User: The target is a type II toxin-antitoxin system mRNA interferase toxin of the RelE/StbE family, from bacteria.

Target sequence: MQYILSKQFKKDFSKLPKTTKAKALIALELFTQDPNHPTLRIHALRGKWAGHFSLDVTGDTRAIYFVVEEGIVRFVTIGSHSQLYK

Starting nanobody, numbered sequentially along the chain: QVQLVESGGGLVQAGGSLRLSCAASGATDDLNWMTWFRQAPGKEREFVAAVNLFTGTTTYLPSVKGRFTISRDNAKNTVYLQMSSLKPEDTAVYYCGGSLTSSNPRSLRQDYWGQGTQVTVSS

Structure prediction before any mutation:
């Protein structure tokens, strides 16, 4: 699995606490190696995020992506559950 | 839609130093890796050094480690290759590559290539 990081994702990432940034990088690496790994809890989203997927970074922090083509995704944002589902 | 332009190549005596520059322009916000490659006459293009533009992670060809340093200037969208203790075997055309994905920066499957800059090291 490969990914592209959007400008907005990088901006949202830069605002995260240091420990959450470290966990996000670990989650992204795990995603490239094994996108089906159960700790990622990947699932399709509904509503305003229809066509997108959630990837778990921490208990509260999620990364949101969509599929560009087979084997490549684009991360569009990262944030807390309340920030993403307001 | 990214353009990469190398500069700083030239003729240098063995043991000397050069600094190569790779300026990126266009839709550069999505770049993940910037990578230096080199190609000597009659040889395949080979990886030299890379920097991850998101994490700052660097990686090097073992034979240049300790002599070459890759660095970046975020304000100028420019990546540098500082080459020291140059040897005649470092003679090559040096190419800048750019990758949008998390894929291995050592791969010759770069999304963008520069035109190359000649480095010649005389004995």
């Amino acid at each position: 699995m490969q990914y592209i990081l959007s400008k907005q994702f990088k901006k949202d990432f830069s605002k995260l606490p240091k420990t959450t940034k470290a966990k996000a990088l670990i989650a992204l690496e795990l995603f490239t190696q094994d996108p089906n790994h159960p700790t990622l809890r990947i699932h399709a989203l509904r509503g305003k995020w229809a066509g997108h997927f959630s990837l778990d970074v921490t208990g509260d922090t999620r990364a949101i992506y969509f599929v560009v083509e087979e084997g490549i995704v684009r991360f569009v944002t990262i944030g807390s559950h309340s920030q993403l589902y307001k | 839609q990214v353009q990469l332009v190398e500069s700083g190549g030239g003729l240098v005596q063995a043991g000397g130093s050069l600094r190569l520059s790779c300026a990126a322009s266009g839709a550069t916000d999505d770049l993940n890796w910037m990578t230096w490659f080199r190609q000597a006459p009659g040889k395949e293009r080979e990886f030299v050094a890379a920097v991850n533009l998101f994490t700052g992670t660097t990686t090097y060809l073992p034979s240049v480690k300790g002599r070459f340093t890759i660095s970046r200037d975020n304000a100028k969208n420019t990546v540098y290759l500082q080459m020291s203790s140059l040897k005649p075997e470092d003679t090559a055309v040096y190419y800048c590559g750019g990758s949008l994905t998390s894929s291995n920066p050592r791969s010759l499957r770069q999304d963008y290539w520069g035109q190359g800059t000649q480095v010649t090291v005389s004995s």

Advisor: However plausible they look, the structures and binding effects that follow are computed, not measured.

User: The first mutant puts isoleucine in place of the binder's Trp33 (CDR1) and arginine in place of Leu108 (CDR3). Neither original residue steadily touches the target. Does it outperform the starting design, our reference?

Advisor: No, it is predicted to underperform, and no reliable pose emerges. These residues may support the binding loops, but the two mutations cannot be judged separately.

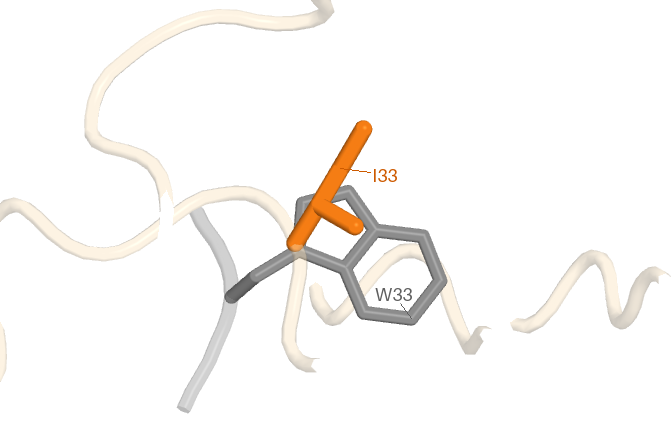
Isoleucine in place of Trp33, with no target residue close enough to draw; close-ups show old side chains gray, new ones orange and target residues blue. Each close-up shows one of several predicted models, with close polar atoms joined by dashes; a bond that most other predictions lack is treated as absent in the text.

User: What consequence do aspartates in place of Asn52 (CDR2) and Leu100 (CDR3) have? Asn52 has no steady contact, and Leu100 grazes the target's Tyr3 and Ile4.

Advisor: Predicted binding becomes weaker, and the binder's placement is uncertain. Charge near those hydrophobic residues could be costly, though either mutation may be responsible.

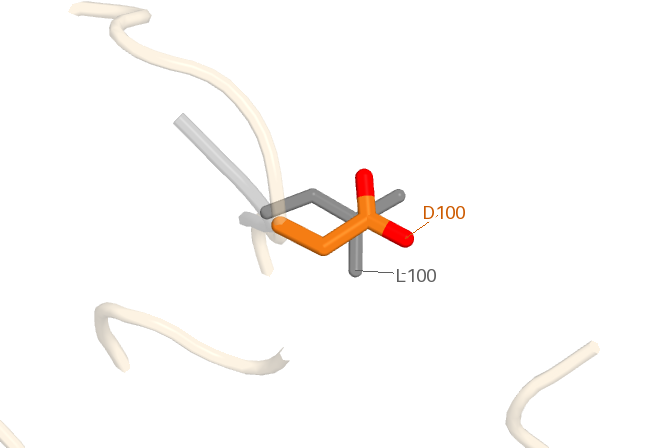
Aspartate in place of Leu100, laid onto the earlier design's pose, with no target residue near enough to show.

User: Asn32 in CDR1 lightly touches the target's Tyr3 and Leu5. Does leucine in its place reduce affinity?

Advisor: No, predicted affinity increases, and this mutant becomes the reference. The contacts remain light, but a compact hydrophobic side chain probably suits these neighbors better than a polar amide.

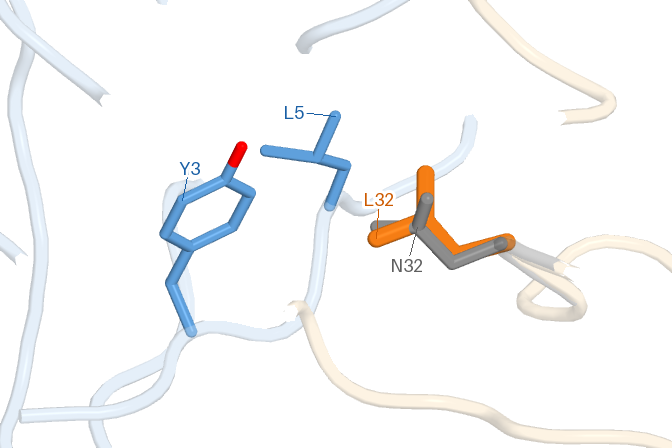
Leucine in place of Asn32, with the target's Tyr3 and Leu5.

User: Ser102 in CDR3 packs against the target's Tyr3 and hydrogen-bonds to its backbone through both backbone and side chain. Does methionine in its place damage the interface?

Advisor: Yes, predicted binding suffers greatly, with no dependable pose. Methionine lacks the hydroxyl that bonds to the target's strand, and its bulk may also interfere.

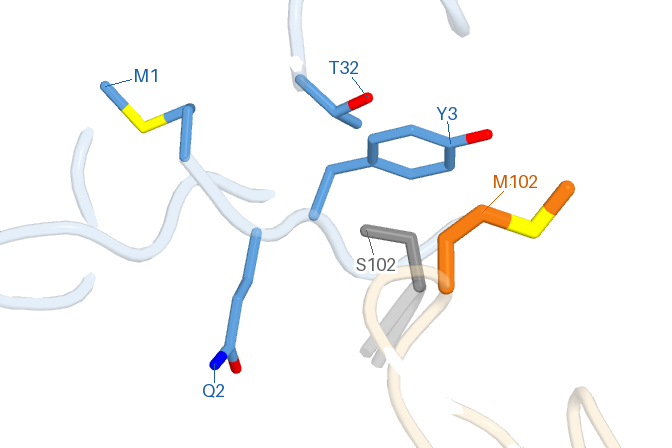
Methionine in place of Ser102, with the target's Met1, Gln2, Tyr3 and Thr32.

User: Where does methionine in place of Leu32, which brushes the target's Tyr3 and Leu5, stand against the reference?

Advisor: Behind it, in the predictions. Methionine packs more fully against both residues, but the binder's Thr101 loses its packing against the target's Ile4. The longer side chain may gain contact at the expense of CDR3's fit.

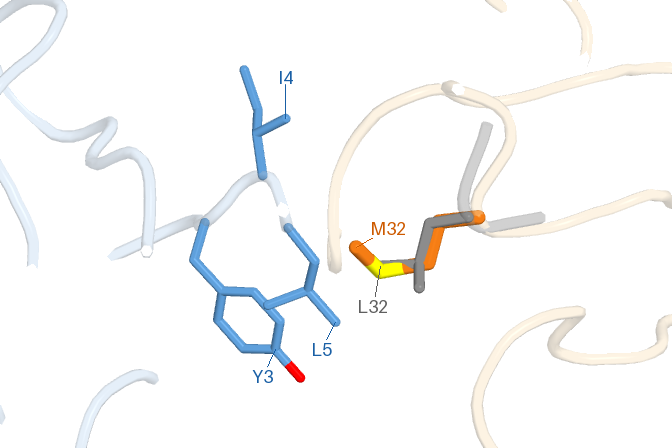
Methionine in place of Leu32, with the target's Tyr3, Ile4 and Leu5.

User: Ser103 in CDR3 rests against the target's Gln2. Does a mutant with glutamine in its place outperform the reference?

Advisor: Yes, it is predicted to outperform, and it becomes the new reference. Glutamine only skims Gln2, so the contacts do not explain the gain.

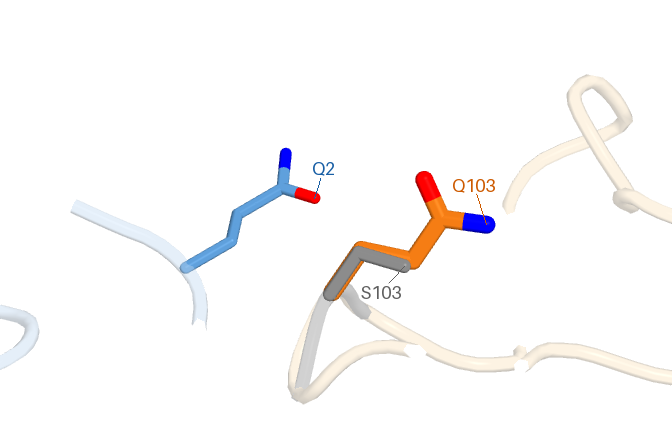
Glutamine in place of Ser103, with the target's Gln2.

User: Leu31 in CDR1 grazes the target's Lys10, while Thr101 in CDR3 hydrogen-bonds to Gln2 and packs against Gln2 and Ile4. What follows from tyrosine in place of Leu31 together with asparagine in place of Thr101?

Advisor: Modelled binding becomes much weaker, and no convincing pose remains. Losing threonine's close fit against the strand is a plausible cause, but this pair alone cannot establish that.

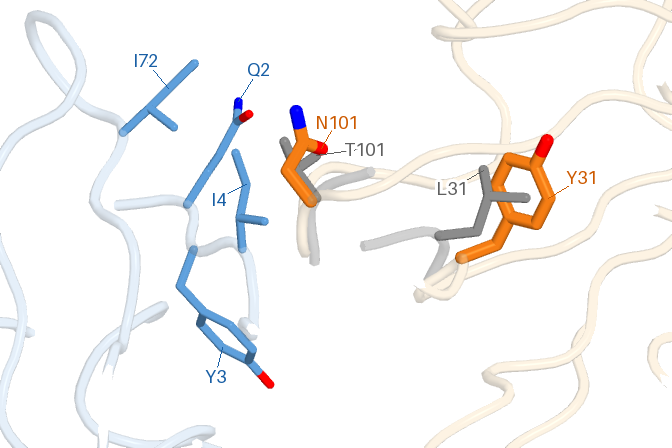
Tyrosine in place of Leu31 and asparagine in place of Thr101, with the target's Gln2, Tyr3, Ile4 and Ile72.

User: Does aspartate in place of Leu31, with its faint contact to the target's Lys10, reduce affinity?

Advisor: Yes, predicted affinity decreases. Aspartate still only grazes Lys10, forming no salt bridge, and the binder's Asp30 stops packing against the target's Ile4. Leucine may help hold CDR1 in shape.

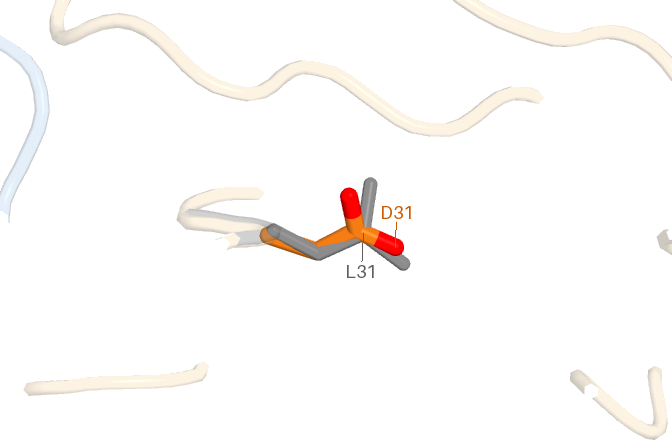
Aspartate in place of Leu31, with no target residue close enough to draw.

User: Thr55 in CDR2 packs against the target's Leu25. Does phenylalanine in its place damage the interface?

Advisor: No, binding is predicted to hold about level, and the reference stays. The ring reaches the target's Leu5, Phe13, Leu25 and Leu28. However, the binder's Phe54 loses Leu25, and its Asp30 loses both packing against Ile4 and a salt bridge to Arg74. The gains and losses seem to cancel.

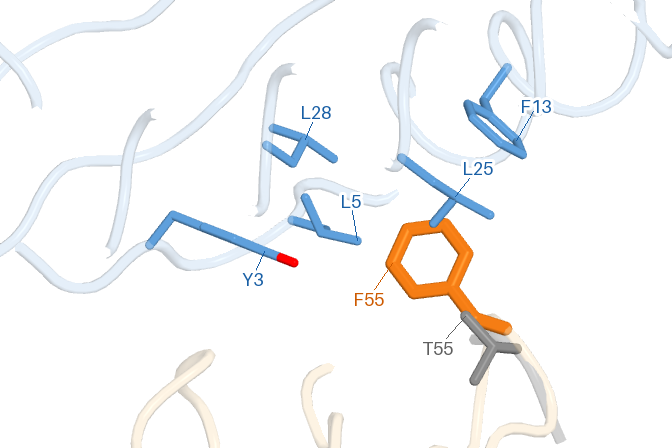
Phenylalanine in place of Thr55, with the target's Tyr3, Leu5, Phe13, Leu25 and Leu28.

User: Asp29 in CDR1 packs against the target's Lys7 and makes a backbone hydrogen bond to Lys10, while Leu100 grazes Tyr3 and Ile4. Where does a mutant with glutamate in place of Asp29 and isoleucine in place of Leu100 stand?

Advisor: Ahead of the reference in the predictions, so both mutations are carried forward. Glutamate keeps the Lys10 bond but leaves Lys7, and isoleucine retains the light contacts. The binder's Leu32 now packs against the target's Tyr3, while Asp30 loses Ile4 and Arg74. The loops may settle more favorably, but neither mutation can be credited alone.

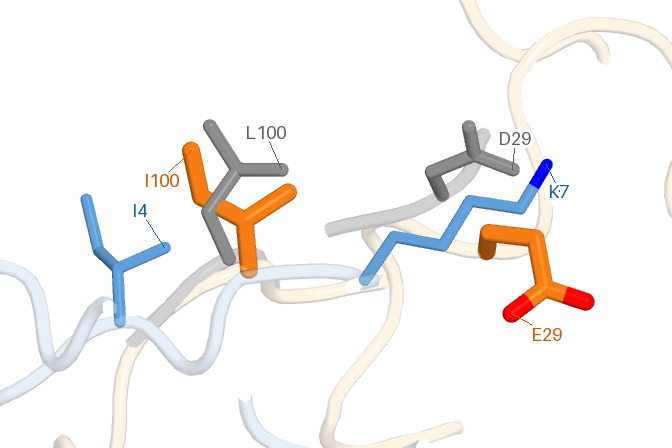
Glutamate in place of Asp29 and isoleucine in place of Leu100, with the target's Ile4 and Lys7.

User: Gln103 now packs against the target's Gln2. Does restoring serine in its place outperform the reference?

Advisor: No, it is predicted to underperform. Serine also packs against Gln2, so the contacts offer no explanation, but the preference for glutamine persists in this newer background.

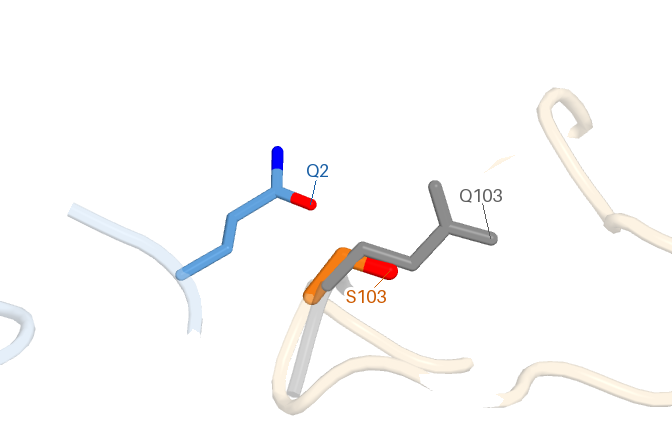
Serine in place of Gln103, with the target's Gln2.

User: What consequence does lysine in place of Leu31, still just brushing the target's Lys10, have for binding?

Advisor: Computed binding becomes weaker. The light contact persists, and the binder's Asp30 even regains its salt bridge to the target's Arg74. Since both charges fare worse here, leucine's hydrophobic character probably matters, perhaps to the loop itself.

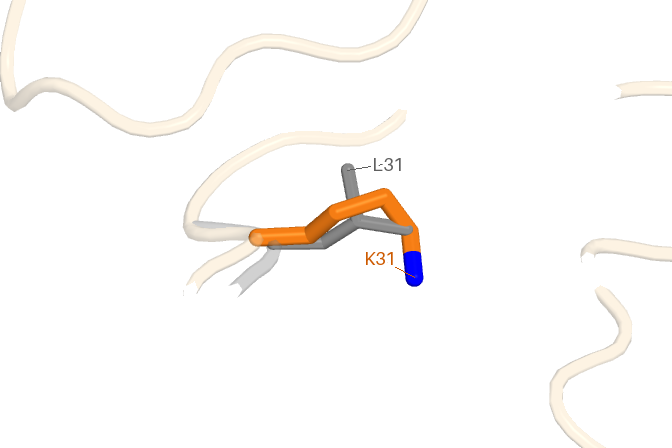
Lysine in place of Leu31, with no target residue near enough to show.

User: Phe54 in CDR2 packs against the target's Leu5, Lys10, Phe13 and Leu25. Does tyrosine in its place reduce affinity?

Advisor: Yes, predicted affinity falls sharply, and no reliable pose is found. Tyrosine adds only a hydroxyl, which suggests this largely hydrophobic site lacks either room or a hydrogen-bonding partner for it.

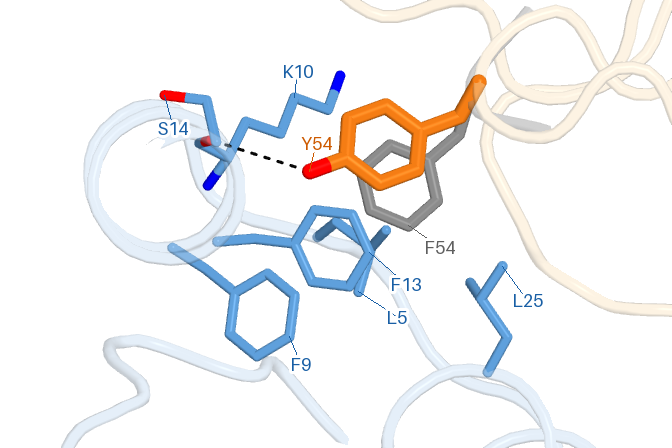
Tyrosine in place of Phe54, with the target's Leu5, Phe9, Lys10, Phe13, Ser14 and Leu25.

User: Does leucine in place of Gln103, which lies against the target's Gln2, damage the interface?

Advisor: Yes, modelled binding suffers badly, although leucine also packs against Gln2. The contacts leave this unexplained, but the position may need a polar side chain.

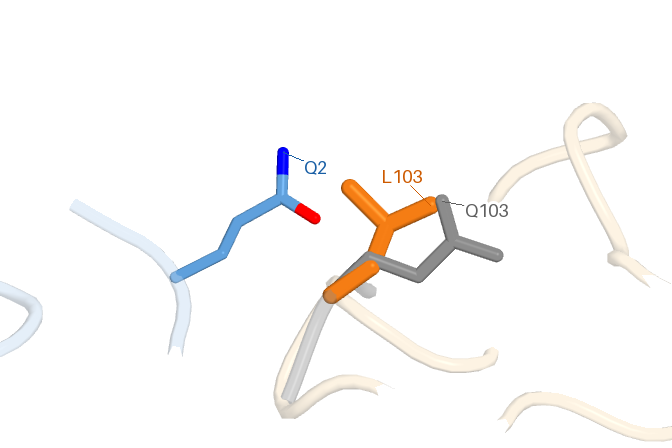
Leucine in place of Gln103, with the target's Gln2.

User: Thr101 still hydrogen-bonds to the target's Gln2 and packs against Gln2 and Ile4. Where does asparagine in its place stand as a single mutation?

Advisor: Far behind the reference in the predictions, with no trustworthy pose. Asparagine can hydrogen-bond but probably cannot copy threonine's compact, branched fit. This mutation could account for the earlier pair's loss, leaving the effect of tyrosine at binder position 31 unknown.

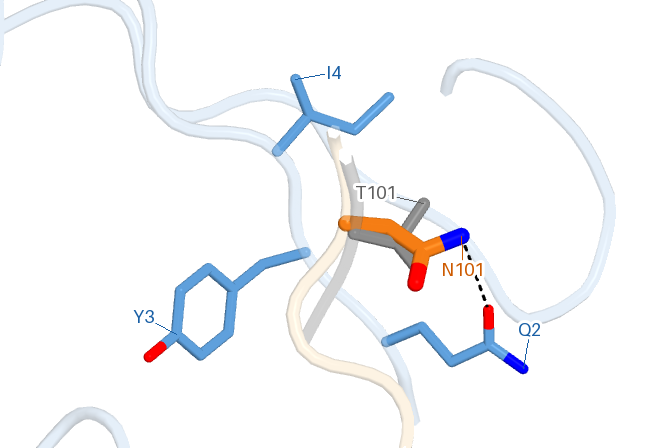
Asparagine in place of Thr101, with the target's Gln2, Tyr3 and Ile4.

User: Leu32 packs against the target's Tyr3. Does a mutant with tryptophan in its place outperform the reference?

Advisor: No, it is predicted to underperform by a wide margin, and its placement is uncertain. Taken with methionine's result, this suggests room for leucine but not for a longer or bulkier side chain.

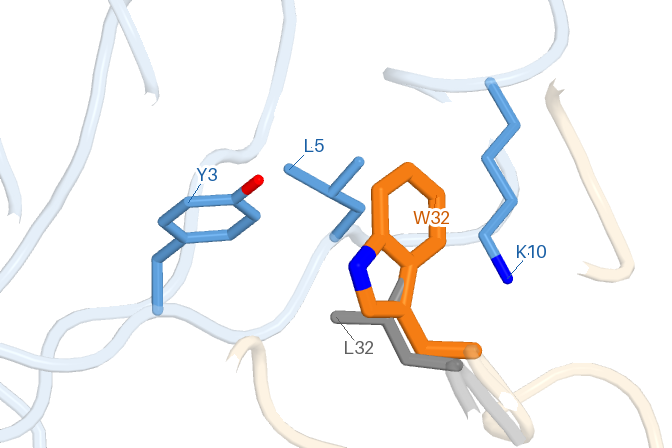
Tryptophan in place of Leu32, with the target's Tyr3, Leu5 and Lys10.

User: What does serine in place of Thr101 do to binding, given threonine's hydrogen bond to the target's Gln2 and its packing against Gln2 and Ile4?

Advisor: Predicted binding becomes weaker. Serine keeps the hydrogen bond but loses both packing contacts, and the binder's Leu32 no longer packs against Tyr3. Threonine's methyl group therefore appears to matter alongside its hydroxyl.

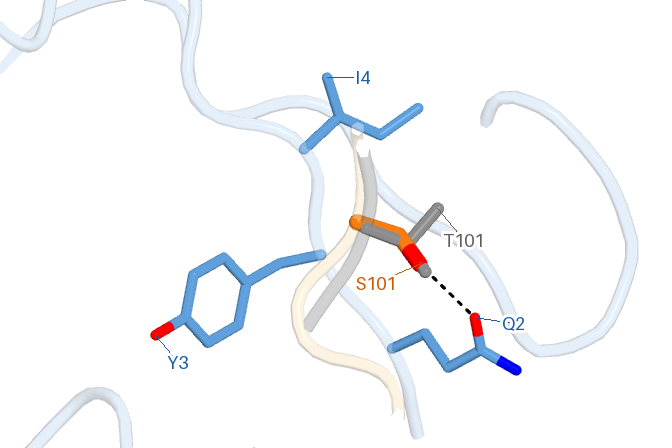
Serine in place of Thr101, with the target's Gln2, Tyr3 and Ile4.

User: Does glycine in place of Ser102, which packs against the target's Tyr3 and hydrogen-bonds to its backbone, reduce affinity?

Advisor: Yes, predicted affinity drops steeply, with no dependable pose. Glycine adds no bulk, so the missing hydroxyl is the likely common cause with methionine, though extra flexibility may contribute.

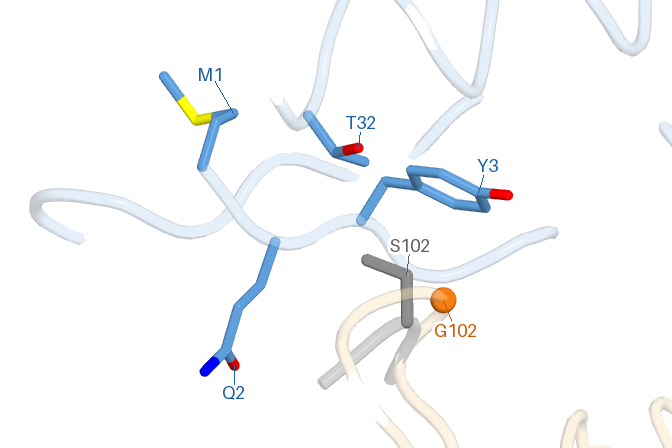
Glycine in place of Ser102, with the target's Met1, Gln2, Tyr3 and Thr32.

User: Which design is best overall?

Advisor: The one with glutamate in place of Asp29, leucine in place of Asn32, isoleucine in place of Leu100 and glutamine in place of Ser103. It is predicted to bind far better than the starting design, and its modelled interface is moderately confident.

Final sequence: QVQLVESGGGLVQAGGSLRLSCAASGATEDLLWMTWFRQAPGKEREFVAAVNLFTGTTTYLPSVKGRFTISRDNAKNTVYLQMSSLKPEDTAVYYCGGSITSQNPRSLRQDYWGQGTQVTVSS

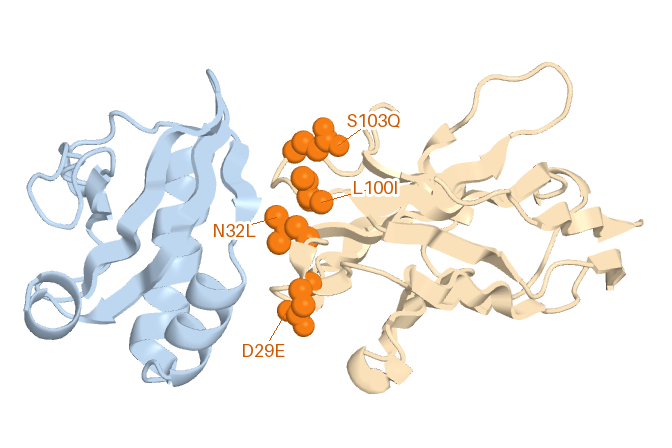
The whole final complex, with the target pale blue, the binder pale orange and side chains that differ from the start as orange spheres.

User: What does this target want from a binder?

Advisor: The predictions favor a close fit to the target's strand from Gln2 to Leu5. The binder's Thr101 supplies a hydroxyl for Gln2 and packing against Ile4, and Ser102 supplies hydrogen bonds to the backbone of Tyr3. Beside them, polar Gln103 is preferred against Gln2, while Leu32 offers Tyr3 a compact hydrophobic partner.

They also favor a plain aromatic ring at binder position 54, against the target's Leu5, Lys10, Phe13 and Leu25, with Thr55 alongside. The binder's Glu29 keeps a backbone hydrogen bond to Lys10, though its benefit cannot be separated from that of Ile100.

In the binder, the predictions argue against charge at 31, extra length or bulk at 32, a ring hydroxyl at 54, leucine at 103, and giving up Thr101 or Ser102. Extra contact alone brings no predicted gain when it displaces a neighbor, as methionine at 32 and phenylalanine at 55 suggest.